The site on this bacterial antibiotic biosynthesis monooxygenase posed an awkward chemical problem: it offered few large side chains to grip. It consisted of a helical face rich in alanine and glycine, a short strand beside it, and a proline-rich N-terminal tail. A nanobody had to find its hold on shallow, mostly nonpolar surface and exposed backbone.

Target sequence: MPAPALAPLPEPPYVAVVFTSLRAAVDPEGYAAAAAAMDGLAAGQPGYLAHEGVRDPATGLGITVSYWRTEADARAWKAVADHRGAQRLGSERWYADYRVVVAEVTRAYRSGPRPPSEPDPGSEPST

Starting nanobody: EVQLVESGGGVVQPGGSLRLSCVASRIDVEYESMAWYRQTPGNQRDWLATITDEGVKVYADSVKGRFTVSRDNAKNTVYLQMNSLRPEDTALYYCRDLRLGYWGQGTLVTVSS

Predicted complex (target, then binder):
């Protein structure tokens, strides 16, 4: 797999929604399709900034963080997702367990600009 | 920096076809989930189609059966094949890497008689 890149984020404040889940071993193709559609819908919503996540194939543990301009934007997305029924069906089919945490981001840091093909020798985060 | 450049838009008659291209730099589209959107003036960008890093293809109901998303890993390009075009498909079309959130400047599709 190629090395992932990190999406840029604006200066705080903004909202992070952390979805932590344990996959059930049921209908992986159906899950993949449902997740892909939901990811596409989320990325088109007002206030969407970015998302990132990983899922450990050995344990089924997944952590996804989505970033939203405001909590109202994140709540509006939740209403869209609930209307589509994906979360309700997903919680019964896709996941053995899951948790959602909504947090306001007050500070954020990133390493310095990535040079082409050479390692960065320890840049400090900017504010 | 990651750059996405859409092309292939133009003017076409109703019922016609167009193939849009999205060329990526500094990422490999083979290992990304990539999506297409469209936007008309005064409206939000509407999601149309996604091709995942595992090759799963999904479509919005409004375009299912008419549009097909695909990619060519050797050219680092994602395509949107649009068939049976209608006047309501007139919009600015964008591709996006769902993980990174970058947008290109879009390519205009006009469907008119």
């Amino acid at each position: 797999m190629p090395a992932p890149a990190l999406a840029p984020l604006p200066e705080p404040p903004y909202v992070a929604v952390v979805f932590t889940s344990l996959r059930a071993a049921v209908d992986p193709e159906g899950y993949a399709a449902a997740a892909a559609a939901m990811d596409g819908l989320a990325a088109g919503q007002p206030g969407y900034l970015a998302h990132e996540g990983v899922r450990d194939p050995a344990t089924g543990l997944g952590i996804t963080v989505s970033y939203w301009r405001t909590e109202a934007d994140a709540r509006a997305w939740k209403a869209v997702a609930d209307h589509r029924g994906a979360q309700r069906l997903g919680s019964e089919r896709w996941y053995a367990d899951y948790r959602v945490v909504v947090a306001e981001v007050t500070r954020a840091y990133r390493s310095g600009p990535r040079p082409p093909s050479e390692p960065d020798p320890g840049s400090e985060p900017s504010t | 920096e990651v750059q996405l450049v859409e092309s292939g838009g133009g003017v076409v008659q109703p019922g016609g076809s167009l193939r849009l291209s999205c060329v990526a730099s500094r990422i490999d589209v083979e290992y990304e989930s990539m999506a297409w959107y469209r936007q008309t003036p005064g409206n939000q960008r509407d999601w149309l189609a996604t091709i995942t890093d595992e090759g799963v293809k999904v479509y919005a109901d409004s375009v299912k059966g008419r549009f097909t998303v695909s990619r060519d890993n050797a050219k680092n390009t994602v395509y949107l094949q649009m068939n049976s075009l209608r006047p309501e498909d007139t919009a600015l079309y964008y591709c996006r890497d769902l993980r990174l959130g970058y947008w290109g400047q879009g390519t205009l599709v006009t469907v008119s008689s």

All structures and binding changes here were computed from modelled interfaces, and none was measured. Numbering runs sequentially along each chain, without an antibody scheme. Residues belong to the nanobody unless labelled as the target's. Each round was compared with the baseline, the best design up to that point.

## Round 1: D28I

D28 in CDR1 only grazed target P2. Replacing it with isoleucine was expected to reduce affinity sharply. The variant had no reliable binding pose, and such a faint original contact did not explain why.

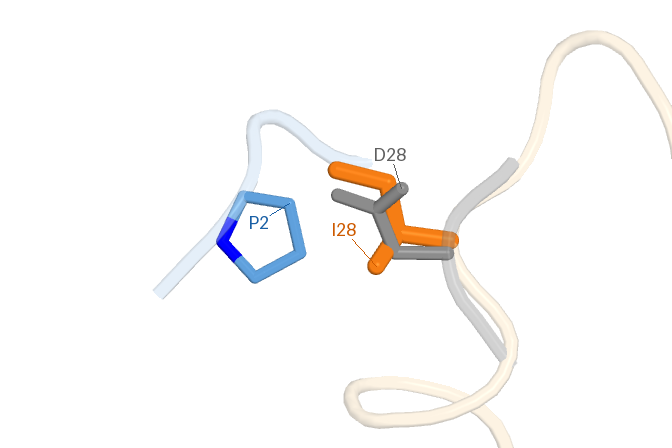
D28I overlaid on the baseline pose near target P2, with the old side chain gray, the new one orange and target residues blue. The close-ups each come from a single predicted structure, whose polar contacts are dashed; a bond that most other predictions lack is treated as absent in the text.

## Round 2: T52D and V58I

In CDR2, T52 brushed target A36, while V58 rested on target A33, A36 and A37. The predicted effect of the pair was strongly negative, with no dependable pose. Either a charge or extra bulk could have been unwelcome against these alanines.

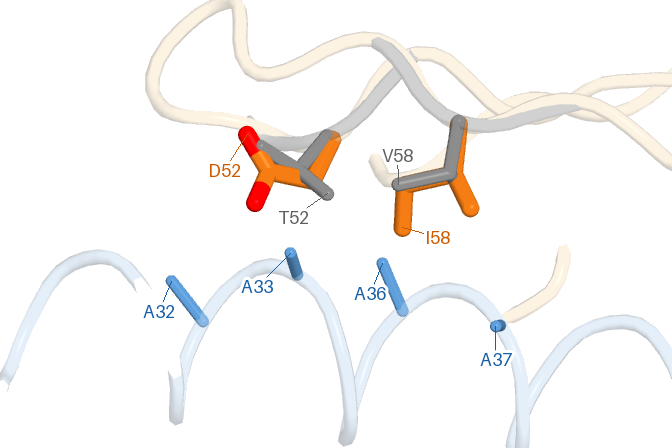
T52D and V58I overlaid on the baseline pose beside target A32, A33, A36 and A37.

## Round 3: Y31N

The CDR1 residue Y31 lay against target P2. Asparagine here was expected to reduce affinity greatly, and the model could not place the variant reliably. A short polar side chain may have been a poor substitute for an aromatic ring against proline.

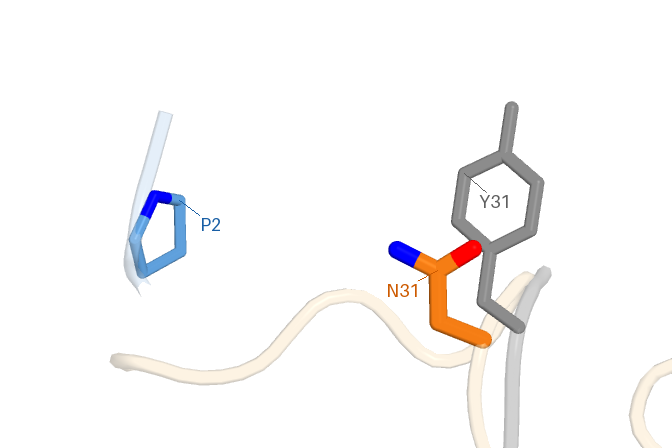
Y31N near target P2.

## Round 4: Y31R and T50A

This round replaced the same tyrosine on target P2, along with T50, a CDR2 residue lightly touching target A36 and G40. The predicted effect was negative. The pose was again uncertain, and the two mutations' contributions could not be separated.

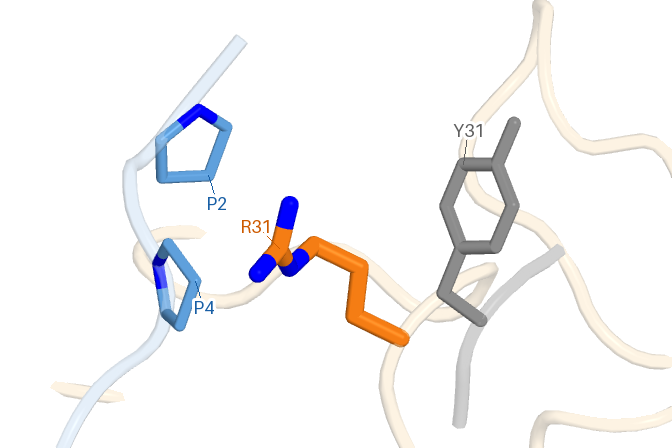
Y31R near target P2 and P4.

## Round 5: T50D and L98V

T50 skimmed target A36 and G40, and L98 in CDR3 made glancing contact with target G40, A43, Y48 and H51. Together the mutations were expected to reduce affinity severely. No convincing pose emerged. A carboxylate facing the nonpolar helix was one plausible cause, and a shortened side chain at 98 another.

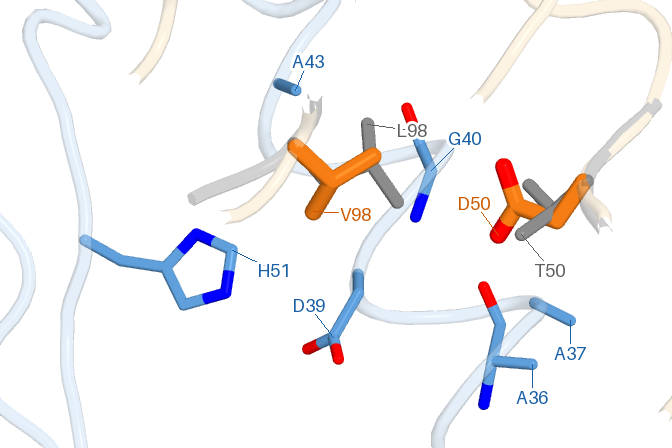
T50D and L98V overlaid on the baseline pose among target A36, A37, D39, G40, A43 and H51.

## Round 6: T52S

T52 had only its slight contact with target A36. Trimming it to serine was expected to enhance affinity, and this became the baseline. S52 touched target A36 just as lightly, while L100 in CDR3 gained packing on target A7. Losing a methyl group perhaps let the nanobody settle differently, though the local contacts did not show how.

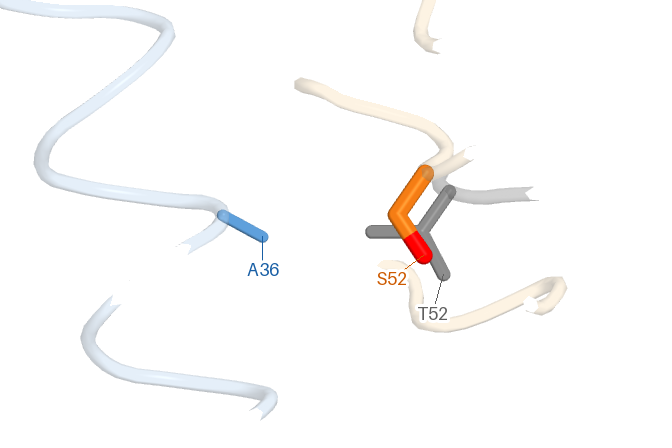
T52S beside target A36.

## Round 7: V58L

V58 covered target A33, A36 and A37. With leucine alone, the predicted effect was strongly negative, and no trustworthy pose remained. Like the isoleucine in round 2, leucine added a carbon, suggesting that valine already filled the space against the helix.

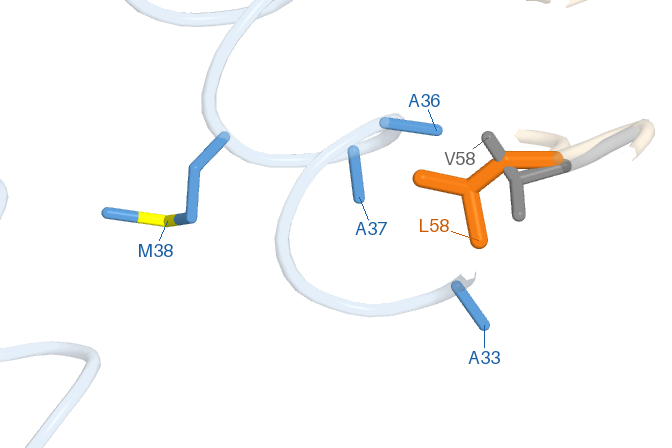
V58L overlaid on the baseline pose beside target A33, A36, A37 and M38.

## Round 8: L98I

In this baseline, L98 packed against target D39 and G40, with backbone hydrogen bonds to target Y48 and H51. Isoleucine had a positive predicted effect and was carried forward. I98 leaned on target D39 and A43 and kept the bond to target Y48, while D28 gained packing on target P2. Branching closer to the backbone may have suited the junction of helix and strand without sacrificing hydrophobic bulk.

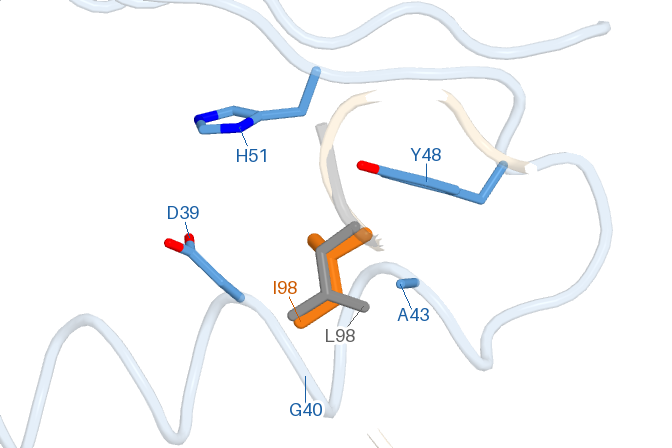
L98I among target D39, G40, A43, Y48 and H51.

## Round 9: T50V

T50 sat at the edge of contact with target A36 and G40. Although similar in shape, valine was expected to reduce affinity substantially. V50 packed on target A36 and R96 on target A43, but V58 lost target A36 and L100 lost target L6. The new contact may have displaced better ones, or threonine's hydroxyl, absent from every replacement tried, may have mattered.

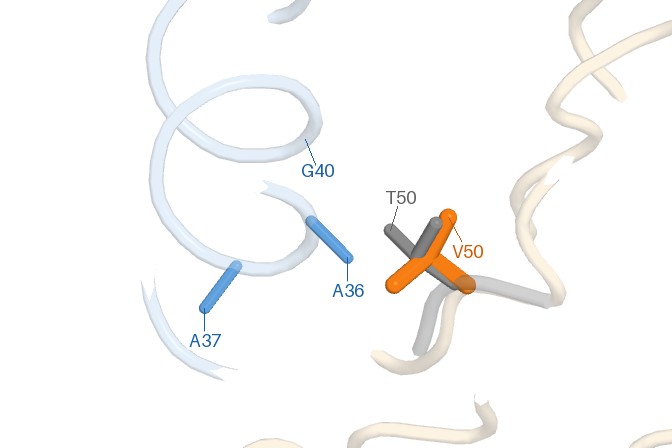
T50V beside target A36, A37 and G40.

## Round 10: R99F

R99 in CDR3 hydrogen-bonded to the backbone of target A5, and its own backbone bonded to that of target H51. The predicted effect of phenylalanine was heavily negative, leaving no credible pose. The ring could not donate a hydrogen bond, so a link to the tail was probably lost.

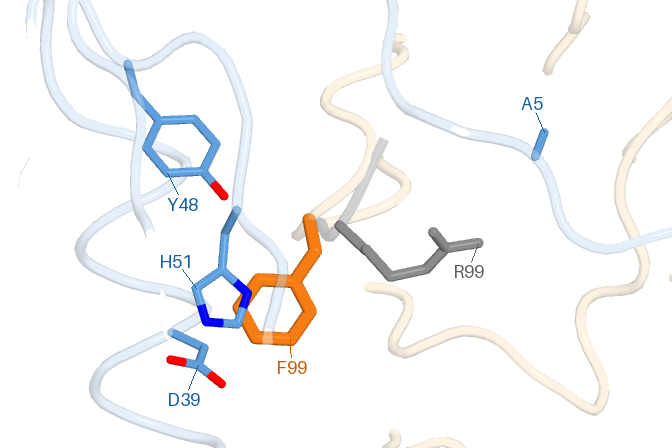
R99F overlaid on the baseline pose near target A5, D39, Y48 and H51.

## Round 11: R26P

R26 in CDR1 had no persistent target contact. Proline was expected to leave affinity essentially unchanged, so the baseline stayed. The new residue also made no lasting contact, which probably explained the tolerance. D28 lost its packing on target P2 and L100 on target L6, apparently at little cost.

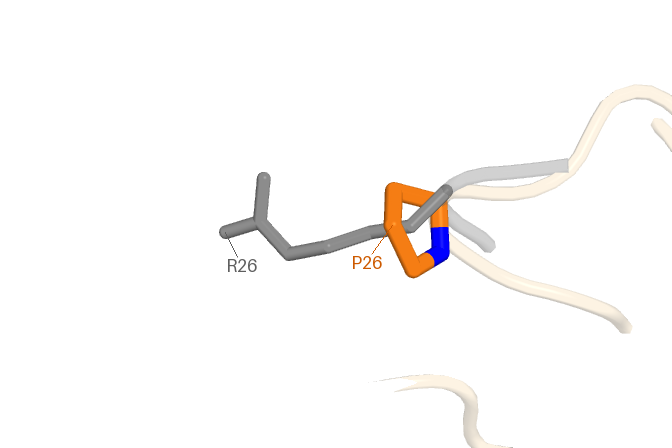
R26P, with no target residue close enough to draw.

## Round 12: R96K and G101P

In CDR3, R96 hydrogen-bonded to the backbone of target A43 and packed on target Y48, while G101 barely reached target L49. The pair was expected to enhance affinity and became the baseline. K96 packed on target A43 and Y48 without the hydrogen bond, P101 met target P8, and L100 lost target A5 and L6. Proline may have stiffened the loop while adding nonpolar contact, but neither mutation was tested alone.

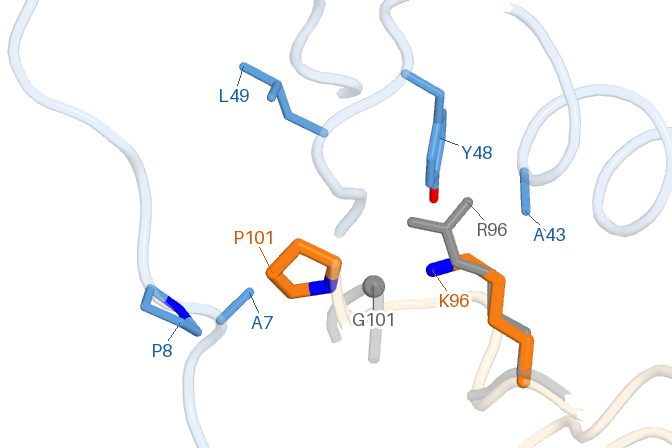
R96K and G101P with target A7, P8, A43, Y48 and L49.

## Round 13: R99N

R99 still bonded to the backbones of target A5 and H51. For asparagine, the predicted effect was negative. N99 only brushed target A7, Y48, A50 and H51, and I98 lost the packing it had by then made on target H51. Together with round 10, this suggested that the position needed both length and a hydrogen-bond donor.

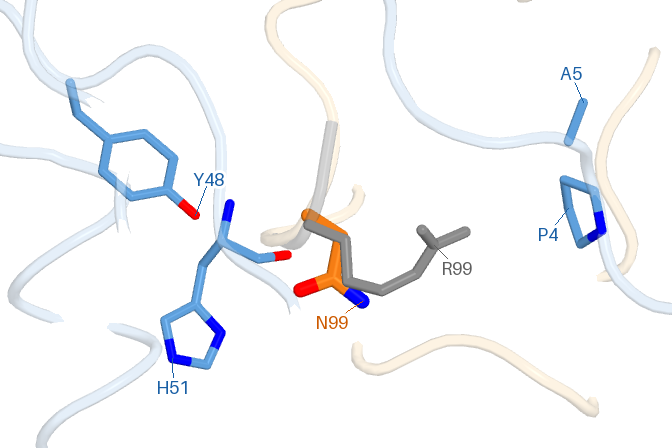
R99N near target P4, A5, Y48 and H51.

## Round 14: Y31R

Y31 now lay against target M1 and P2. Arginine, this time alone, had a roughly neutral predicted effect and was not kept. R31 made no stable target contact, so the tyrosine's packing seemed dispensable here. That cast suspicion on T50A in round 4, and doubt on lost packing as the explanation for round 3, although the baseline had since changed.

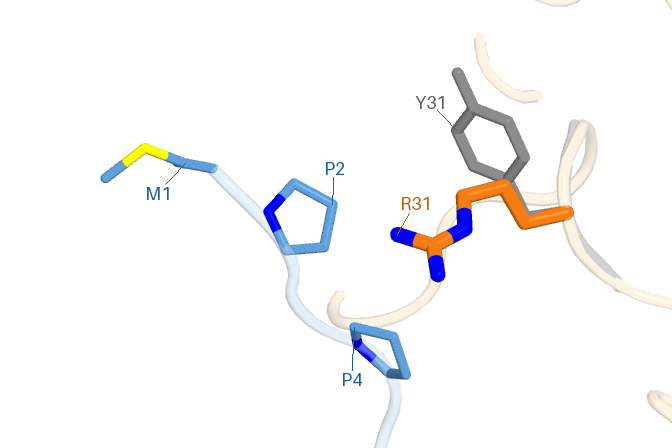
Y31R near target M1, P2 and P4.

## Round 15: I98D and P101Y

I98 packed on target D39, A43 and H51 and made a backbone hydrogen bond to target Y48, while P101 rested on target P8. The double mutation was expected to reduce affinity drastically, and no reliable pose was found. Aspartate might have been repelled by target D39, or tyrosine might have disrupted the loop.

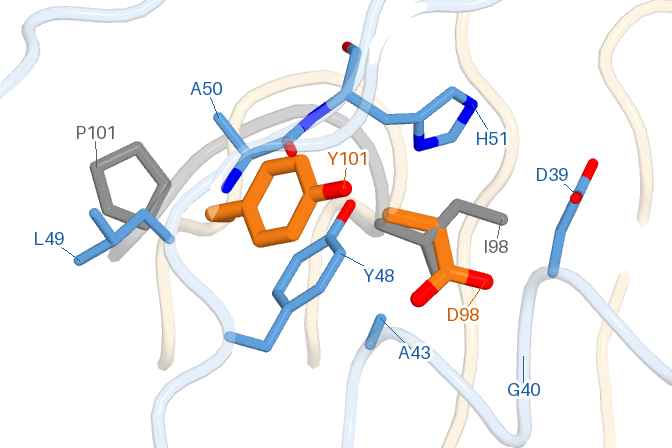
I98D and P101Y overlaid on the baseline pose with target D39, G40, A43, Y48, L49, A50 and H51.

## Round 16: P101E

P101 again started against target P8. Glutamate's predicted effect was strongly negative, and the pose could not be established. It probably gave up proline's rigidity while bringing a charge to a largely nonpolar patch.

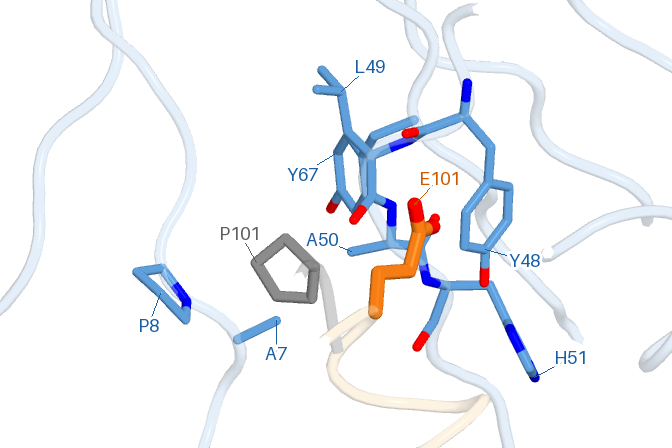
P101E overlaid on the baseline pose near target A7, P8, Y48, L49, A50, H51 and Y67.

## The resulting design

The best design came from round 12 and carried T52S, R96K, L98I and G101P. Its interface was confidently modelled, and it was expected to bind far better than the start.

Final sequence: EVQLVESGGGVVQPGGSLRLSCVASRIDVEYESMAWYRQTPGNQRDWLATISDEGVKVYADSVKGRFTVSRDNAKNTVYLQMNSLRPEDTALYYCKDIRLPYWGQGTLVTVSS

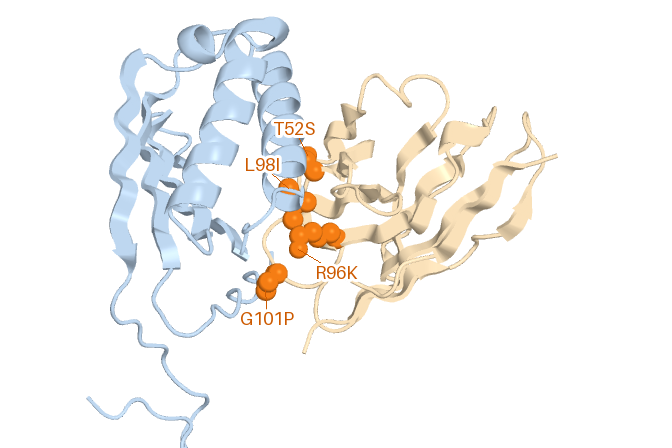
The final complex, with the target pale blue, the nanobody pale orange and the changed side chains as orange spheres.

## What the predictions favored

Against the target helix, the predictions favored a close fit from compact side chains: valine at 58 on target A33, A36 and A37, threonine at 50 and serine at 52. V56 added contact with target A32 and A33. The framework residues W47 and Y37 covered the helix from target A37 to G44, and Q44 met target P46, though none of these four was varied.

In CDR3, they favored hydrophobic isoleucine at 98 between helix and strand, and a long hydrogen-bond donor, arginine, at 99 to reach the backbone of target A5. Lysine at 96 on target A43 and Y48 was favored together with proline at 101, which joined L100 and Y102 along target A7 and P8.

The changes to avoid were extra bulk at 58, removal of the hydroxyl at 50, and a short or nonpolar residue at 99. Every variant that introduced an acidic residue at 50, 52, 98 or 101 was also predicted to bind far worse, although only P101E was tested alone.